The target is a DUF3297 family protein from Comamonadaceae.

Target sequence: MNETTPFPPLPDHLSIDQRSPFHVAAVFEHDVGIRLNDKERLDVAEYCISEGWVKVPAGKTLDRKGNPLLIKLKGKVEAFYL

Starting antibody Fv, each chain numbered sequentially: VH: DVQLQESGPSLVKPSQTLSLTCSVTGDSISSNSWSWIRKFPGNRLEYMGYVDDDGDTFYNPSLKSRISITRDTSKNQYYLDLNSVTTEDTATYYCANLAGDYWGQGTLVTVSA VL: DIVLTQSPATLSVTPGNSVSLSCRASQSIFFLLHWYQQKSHESPRLLIKYLTWTESGIPSRFRGRGRGTRFRLSINSVETEDFGMYFCQQAYTPPVTFGGGTKLEIK

Predicted complex (target, then binder):
Amino acid sequence: MNETTPFPPLPDHLSIDQRSPFHVAAVFEHDVGIRLNDKERLDVAEYCISEGWVKVPAGKTLDRKGNPLLIKLKGKVEAFYL
Amino acid sequence: DVQLQESGPSLVKPSQTLSLTCSVTGDSISSNSWSWIRKFPGNRLEYMGYVDDDGDTFYNPSLKSRISITRDTSKNQYYLDLNSVTTEDTATYYCANLAGDYWGQGTLVTVSA
Amino acid sequence: DIVLTQSPATLSVTPGNSVSLSCRASQSIFFLLHWYQQKSHESPRLLIKYLTWTESGIPSRFRGRGRGTRFRLSINSVETEDFGMYFCQQAYTPPVTFGGGTKLEIK
């Protein structure tokens, strides 16, 4: 019944993959935005702020299960709640 | 230029098993994951399940006790078996790859006494 | 199961006007949403995968937007060939589920 569950701190390393050790379910109770080099991206599957990268789908390349292969894009990473 | 074609009966009686074949050309069946989707009257789509490139299956829980998806790599075909059908299983059945890039043309299966 | 709710059920539009179709998810699916078009007597056609990836051969007037639980498909300057059913599909959590569809029809 707590209407305002405090927003957990956004971790340095976060993944949308439920099987990842970097998945934090409490964070995903909220909408999270990601900027790379001051430009928002909508397709970020994983980020690490201290190492300065995001993982996004690699264009048209797919694995044999039909999931996109991910690539790292390096830069200044910011994460924020919406 | 991958092509998928459904084949099988257009009429099945209640309580029988609905059996469909998807024939794949232009790609090896073992190089992709392959699914069955059906469209009910009234335009509702249901993802039934798939077989992955390792031969492992995943089924929609709503169908798990009745559905089987298998493949035959030597014939480059995969199959749907749906047991114990009722009139509520009347639908157009599609085969498709898991990514959704390639679809068969669909085959209407009517379940009627 | 993740429920996808599409609205409106039917959208009437005069060719040349722009429209936006809504898809809402019962829980976050992040960017793992696809859009399909299905015209009468045809198989579904993948338009957009992973929220914003327009498939080869799809006109640029089709654009996907959204995040989390709220998604839209925009069609700028609707053409007569665009009429038909539109479905969203989530690919984040099994089982794969579809929205109930929006029928785009001529006004």

All structures here are computed, and so is every verdict on whether binding rises, falls or holds; nothing is measured.

## Round 1

Under heavy D53S and light W53E, predicted binding is far better, and this variant becomes the incumbent. Heavy Asp53 simply rests against target Arg64, whereas serine adds hydrogen bonds through its backbone. Light Glu53 largely gives up tryptophan's contact with target Gly59, and heavy Asp101 reaches target Lys60. The new bonds plausibly help, though neither substitution is tested alone.

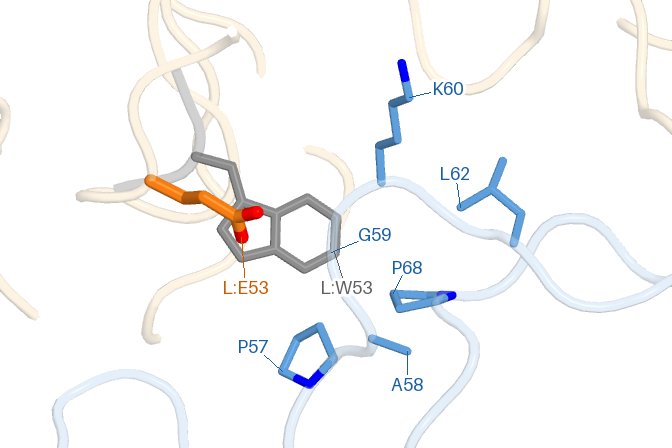
Light W53E near target Gly59 and Lys60, with the old side chain gray, the new one orange and target residues blue. Each close-up shows one of several predicted models, with close polar atoms joined by dashes; the text goes by what most predictions agree on, which may be fewer bonds.

## Round 2

In silico, heavy D52L and D54L should leave affinity about the same, so the incumbent stays. Leu52 keeps the contact with target Lys65, while Leu54 trades a salt bridge to target Arg64 for packing. Heavy Tyr50 and Ser53 lose hydrogen bonds. Perhaps leucine compensates by covering the aliphatic stems of these basic residues.

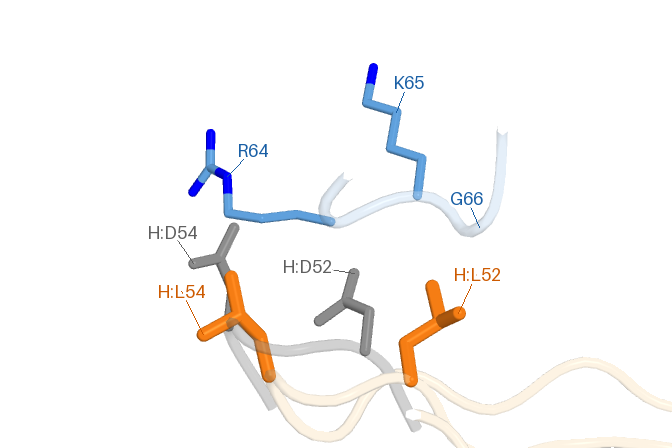
Heavy D52L and D54L beside target Arg64, Lys65 and Gly66.

## Round 3

Following heavy D54K and L98I, the target is expected to be bound better, and both are kept. Lys54 replaces a salt bridge with like-charge contact against target Arg64, but heavy Asp52 takes over the bridge and heavy Ser33 hydrogen-bonds to that arginine's backbone. Ile98 shifts from target Leu62 to Lys65, retaining Gly66. This rearrangement may outweigh the repulsion.

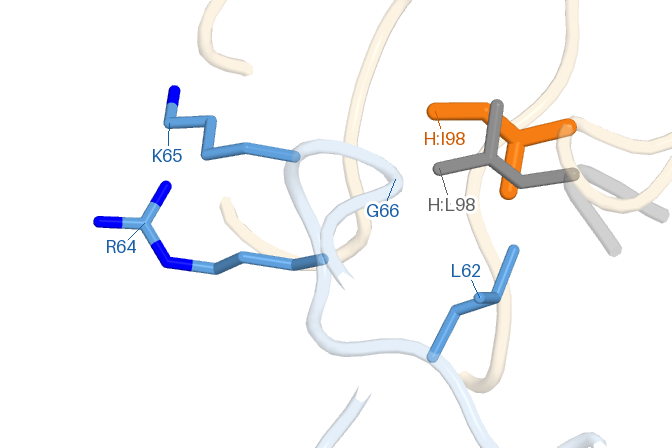
Heavy L98I among target Leu62, Arg64, Lys65 and Gly66.

## Round 4

Set against the incumbent, the light F31W and Y50R variant proves far inferior in predicted binding. Trp31 retains phenylalanine's contacts with target Ile16, Asp43, Val44, Ala45 and Pro57, losing Leu42. Arg50 abandons tyrosine's packing against target Pro57 and Pro68 for a hydrogen bond to the Gly59 backbone. Prolines suit aromatic rings, so that exchange may be costly, as may the extra bulk at 31.

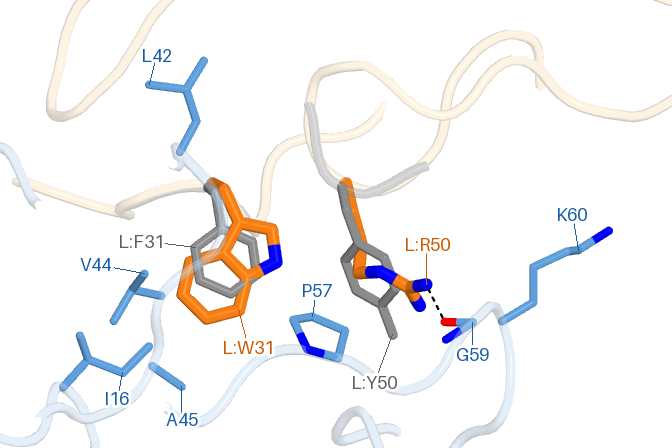
Light F31W and Y50R with target Ile16, Leu42, Pro57 and Gly59.

## Round 5

Introducing light E53F and Y92F sharply lowers predicted affinity. Phe53 removes an acid lying near target Asp43, while Phe92 lacks the hydroxyl of a tyrosine that hydrogen-bonds to target Gln18 and the Ile16 backbone. Losing those bonds is a plausible cause, but the complex cannot be modelled reliably, so the new contacts are unknown.

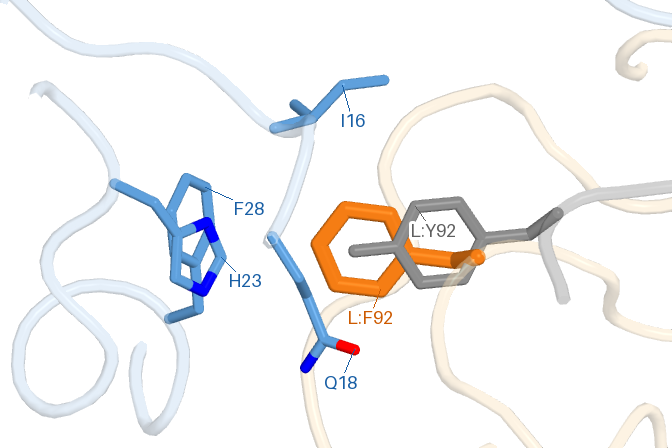
Light Y92F near target Ile16, Gln18, His23 and Phe28.

## Round 6

Under heavy A99G with light F30H and V96W, computed binding improves, and all three carry forward. Gly99, like alanine, only grazes target Leu62, and His30 preserves the contacts with target Ile16 and Phe28. Trp96 reaches target Gly66, where valine had no steady partner. Glycine leaves backbone exposed for a broad ring to cover, making this a likely, though unisolated, contribution.

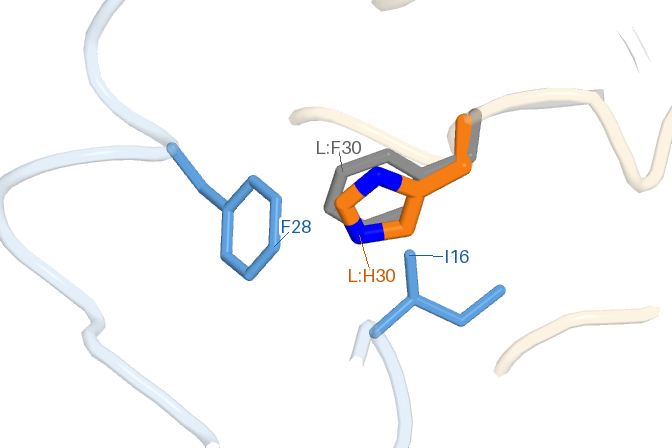
Light F30H against target Ile16 and Phe28.

## Round 7

In silico, light F31L and T52S should weaken binding greatly. Thr52 only brushes target Leu42, whereas Phe31 spans a largely nonpolar patch including target Ile16, Val44, Ala45 and Pro57. No dependable placement emerges for the variant, but I suspect leucine cannot cover that patch as the flat ring does.

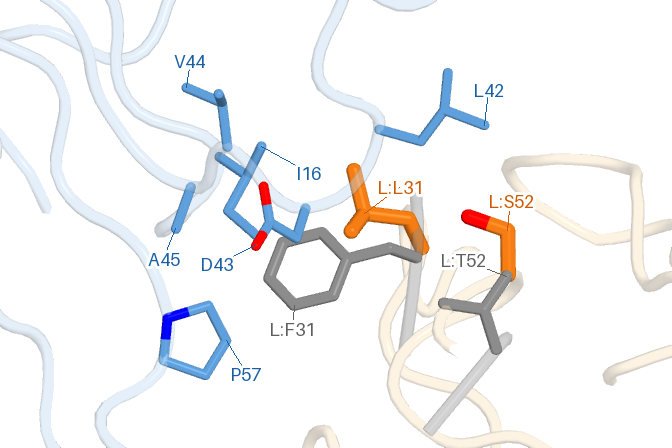
Light F31L and T52S near target Ile16, Leu42, Val44 and Pro57.

## Round 8

Following light F31H and Y92Q, the target is predicted to be held far more weakly. Histidine brings polarity to Phe31's nonpolar patch, and glutamine removes the ring lying against target Ile16 and Gln18. Both of these Ile16 partners change at once and the binding geometry is uncertain, so blame cannot be divided.

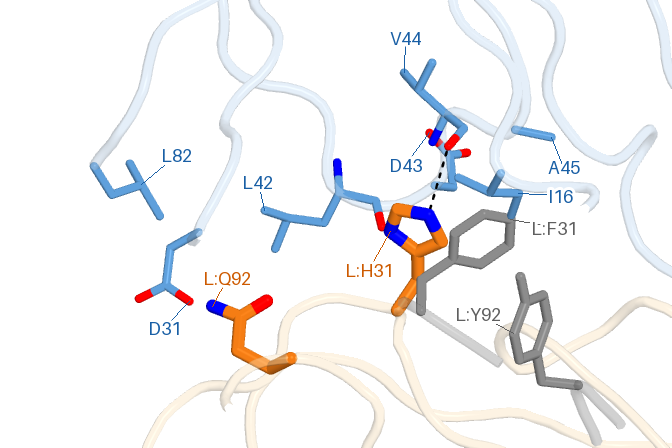
Light F31H and Y92Q with target Ile16, Asp43, Val44 and Ala45.

## Round 9

The light L51I and T93N variant is superior to the incumbent in modelled binding and replaces it. Neither residue at 51 touches the target consistently, and Asn93 loses threonine's hydrogen bond to target Gln18. Light Lys49 newly meets target Lys60, but the contacts do not really explain the gain.

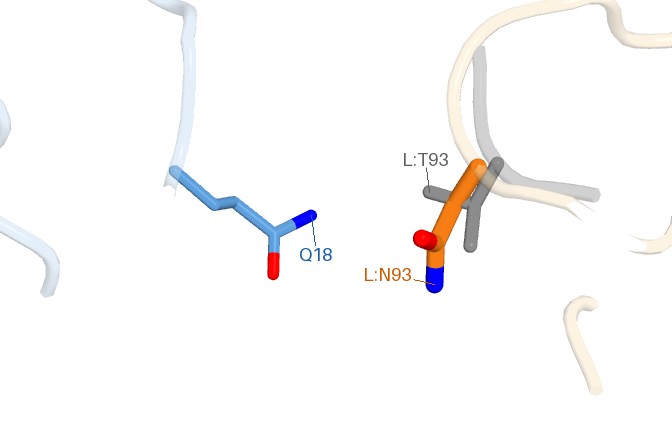
Light T93N beside target Gln18.

## Round 10

Introducing heavy K54E with light H30Y and Y50L lowers computed affinity substantially. Glu54 turns repulsion from target Arg64 into a salt bridge, and Tyr30 keeps target Ile16 and Phe28. Leu50, however, holds target Pro57 without reaching Pro68, and light Glu55 and Arg67 lose packing against target Lys60 and Asp31 respectively. Better charge pairing apparently cannot rescue this combination.

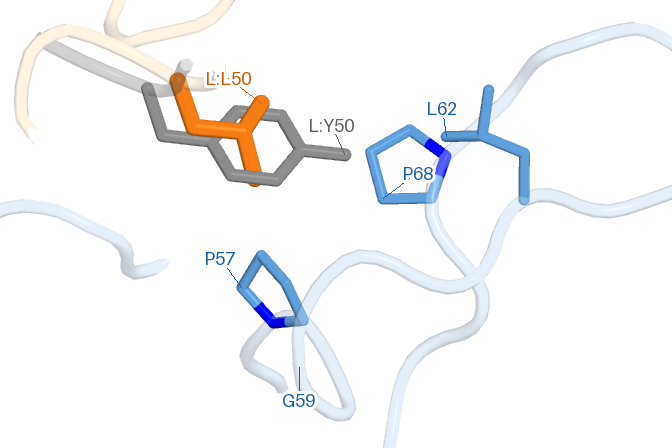
Light Y50L near target Pro57, Gly59, Leu62 and Pro68.

## Round 11

Under heavy Y50D, S53E and D56W, predicted binding is far worse. Tyr50's packing against target Lys65, Ser53's faint contact with target Arg64 and Asp56's salt bridge to that arginine all disappear, and no replacement finds a steady partner. Acids seem useful beside this basic loop only when positioned to pair with it.

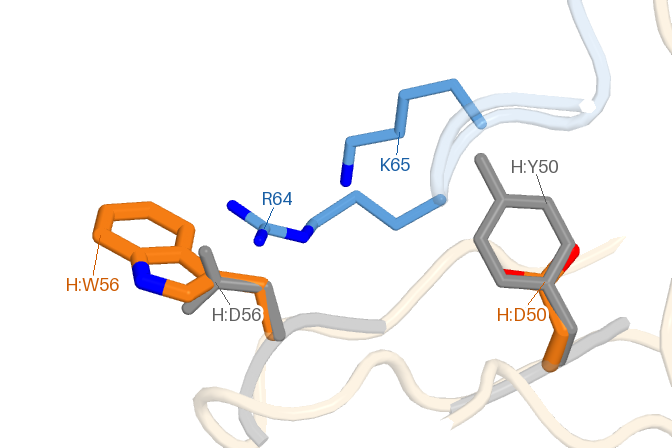
Heavy Y50D and D56W near target Arg64 and Lys65.

## Round 12

In silico, light H30I and W96L should reduce affinity severely. Ile30 still meets target Ile16 and Phe28, but Leu96 loses tryptophan's contact with target Gly66, presumably for lack of reach. Light Lys49 and Thr54 also let go of target Lys60, suggesting a wider shift in the interface.

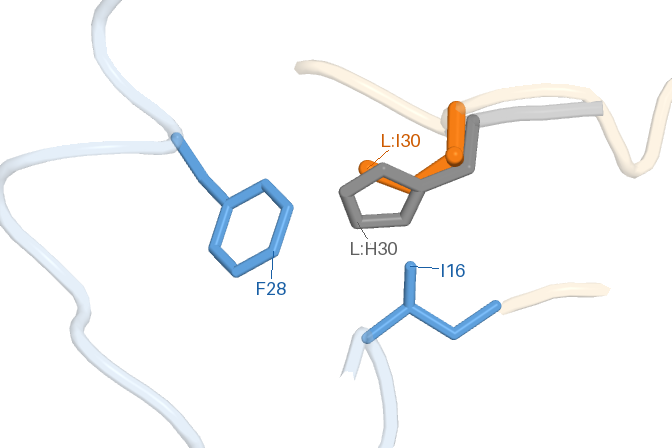
Light H30I against target Ile16 and Phe28.

## Round 13

Following light H30M and W96H, the target is expected to be bound far less well. Met30 retains histidine's partners, while His96 leaves target Gly66 and merely skims Lys65. Contacts with target Lys60 again fall away. A smaller ring seems no substitute for tryptophan, although losing the ring at 30 could also matter in both rounds.

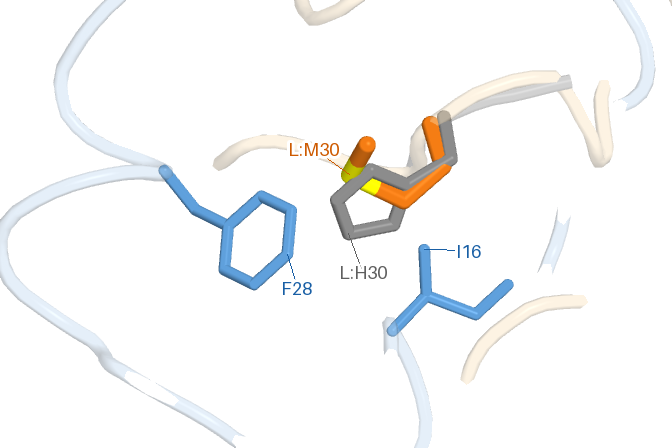
Light H30M beside target Ile16 and Phe28.

## Round 14

Compared with the incumbent, the light S28I and Y50L variant is inferior in predicted binding. Serine only grazes target Phe28, whereas Ile28 engages target His30 and Asp31, and light Arg67 gains a salt bridge to that aspartate. Yet Leu50 again misses target Pro68, and packing around target Lys60 thins, strengthening the case for tyrosine.

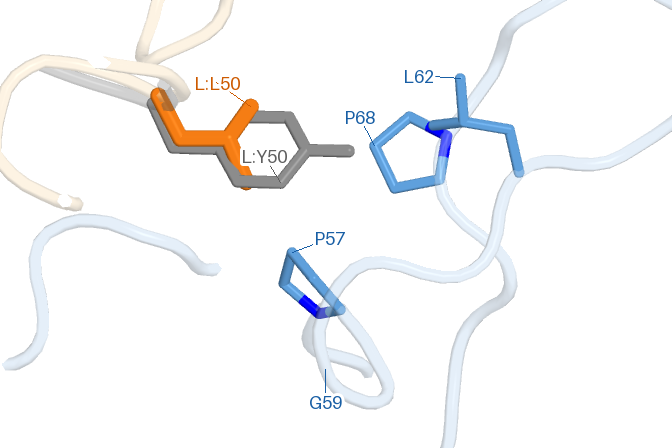
Light Y50L with target Pro57 and Pro68.

## Round 15

Introducing light T54W and Y92W lowers modelled affinity. Position 54 hydrogen-bonds to target Lys60 through its backbone, so tryptophan preserves that link. Trp92 still touches target Ile16 but loses tyrosine's hydrogen bond to its backbone, along with all contact with target Gln18. An aromatic ring alone seems insufficient here.

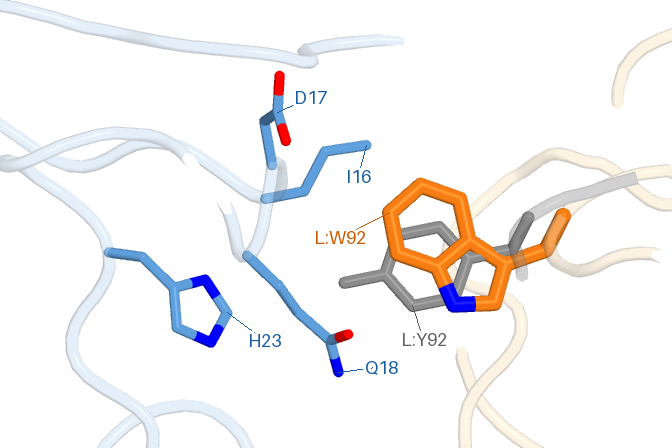
Light Y92W near target Ile16, Asp17, Gln18 and His23.

## Round 16

Under heavy S53P and light E55D, predicted binding is essentially unaffected, and the incumbent stands. Pro53 sits more closely against target Arg64 than serine does, while the shorter Asp55 keeps the salt bridge to target Lys60 but loses the packing. Light Trp96 gains target Lys65 as heavy Asp52 loses its bridge to it. These exchanges may cancel.

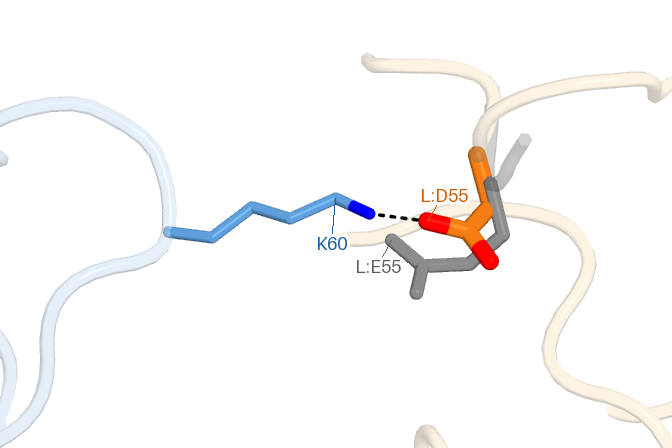
Light E55D beside target Lys60.

## Round 17

In silico, heavy S33L and Y50H should lower affinity. Leu33 touches target Arg64 but cannot make serine's hydrogen bond to its backbone; His50 supplies one instead, leaving target Lys65. Heavy Phe58 and light Trp96 pick up that lysine, but heavy Asp52 loses its salt bridge there and heavy Ile98 loses target Lys65 and Gly66. The bulkier leucine may displace the loop.

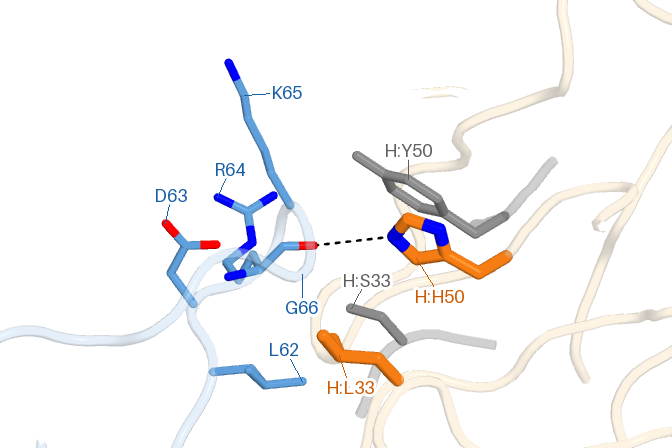
Heavy S33L and Y50H along the target loop from Leu62 to Gly66.

## Round 18

Following heavy K54Y and D56E, the target should be bound about as well as by the incumbent, which stays. Tyr54 keeps the contact with target Arg64 without the like charge, and the longer Glu56 bridges to target Lys65 as well as Arg64. The tidier electrostatics bring no predicted gain, for reasons the contacts do not reveal.

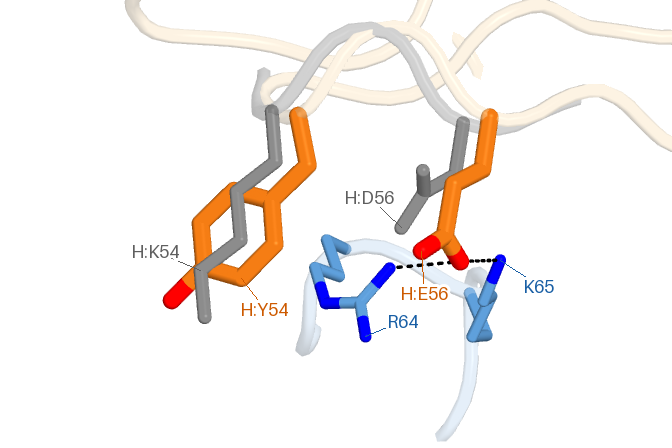
Heavy K54Y and D56E with target Arg64 and Lys65.

## The design and what the predictions favor

The best design comes from round 9 and carries heavy D53S, D54K, L98I and A99G with light F30H, L51I, W53E, T93N and V96W. Its interface is modelled with confidence, and its predicted binding is far better than the starting antibody's.

Final sequence: VH: DVQLQESGPSLVKPSQTLSLTCSVTGDSISSNSWSWIRKFPGNRLEYMGYVDSKGDTFYNPSLKSRISITRDTSKNQYYLDLNSVTTEDTATYYCANIGGDYWGQGTLVTVSA VL: DIVLTQSPATLSVTPGNSVSLSCRASQSIHFLLHWYQQKSHESPRLLIKYITETESGIPSRFRGRGRGTRFRLSINSVETEDFGMYFCQQAYNPPWTFGGGTKLEIK

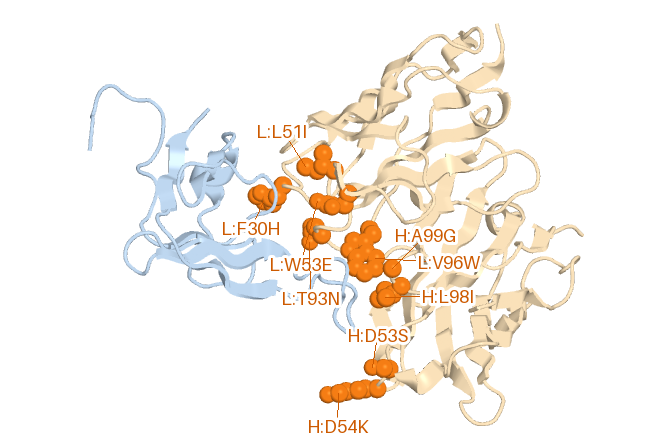
The whole final complex, with the target pale blue, the binder pale orange and side chains that differ from the start as orange spheres.

The predictions favor specific aromatic residues on the light chain: Phe31 over the patch formed by target Ile16, Val44, Ala45 and Pro57, Tyr50 across target Pro57 and Pro68, Tyr92 hydrogen-bonding to target Gln18 and the Ile16 backbone, and Trp96 against target Gly66. Every variant replacing one of these fares worse, though always with other substitutions alongside. Light His30 covers target Ile16 and Phe28, light Arg67 pairs with target Glu40, and either acid at light 55 can pair with target Lys60.

Around target Arg64 and Lys65, they favor a small hydrogen-bonding residue at heavy 33, packing from heavy Tyr50 and Ile98, and an acid at heavy 56. Heavy Asp52 also forms salt bridges there but appears replaceable, and heavy 54 accommodates varied chemistry. Avoid shrinking or swapping the key light-chain rings, crowding the target's basic loop, or adding acids merely because it is positively charged, since extra salt bridges do not reliably improve predicted binding.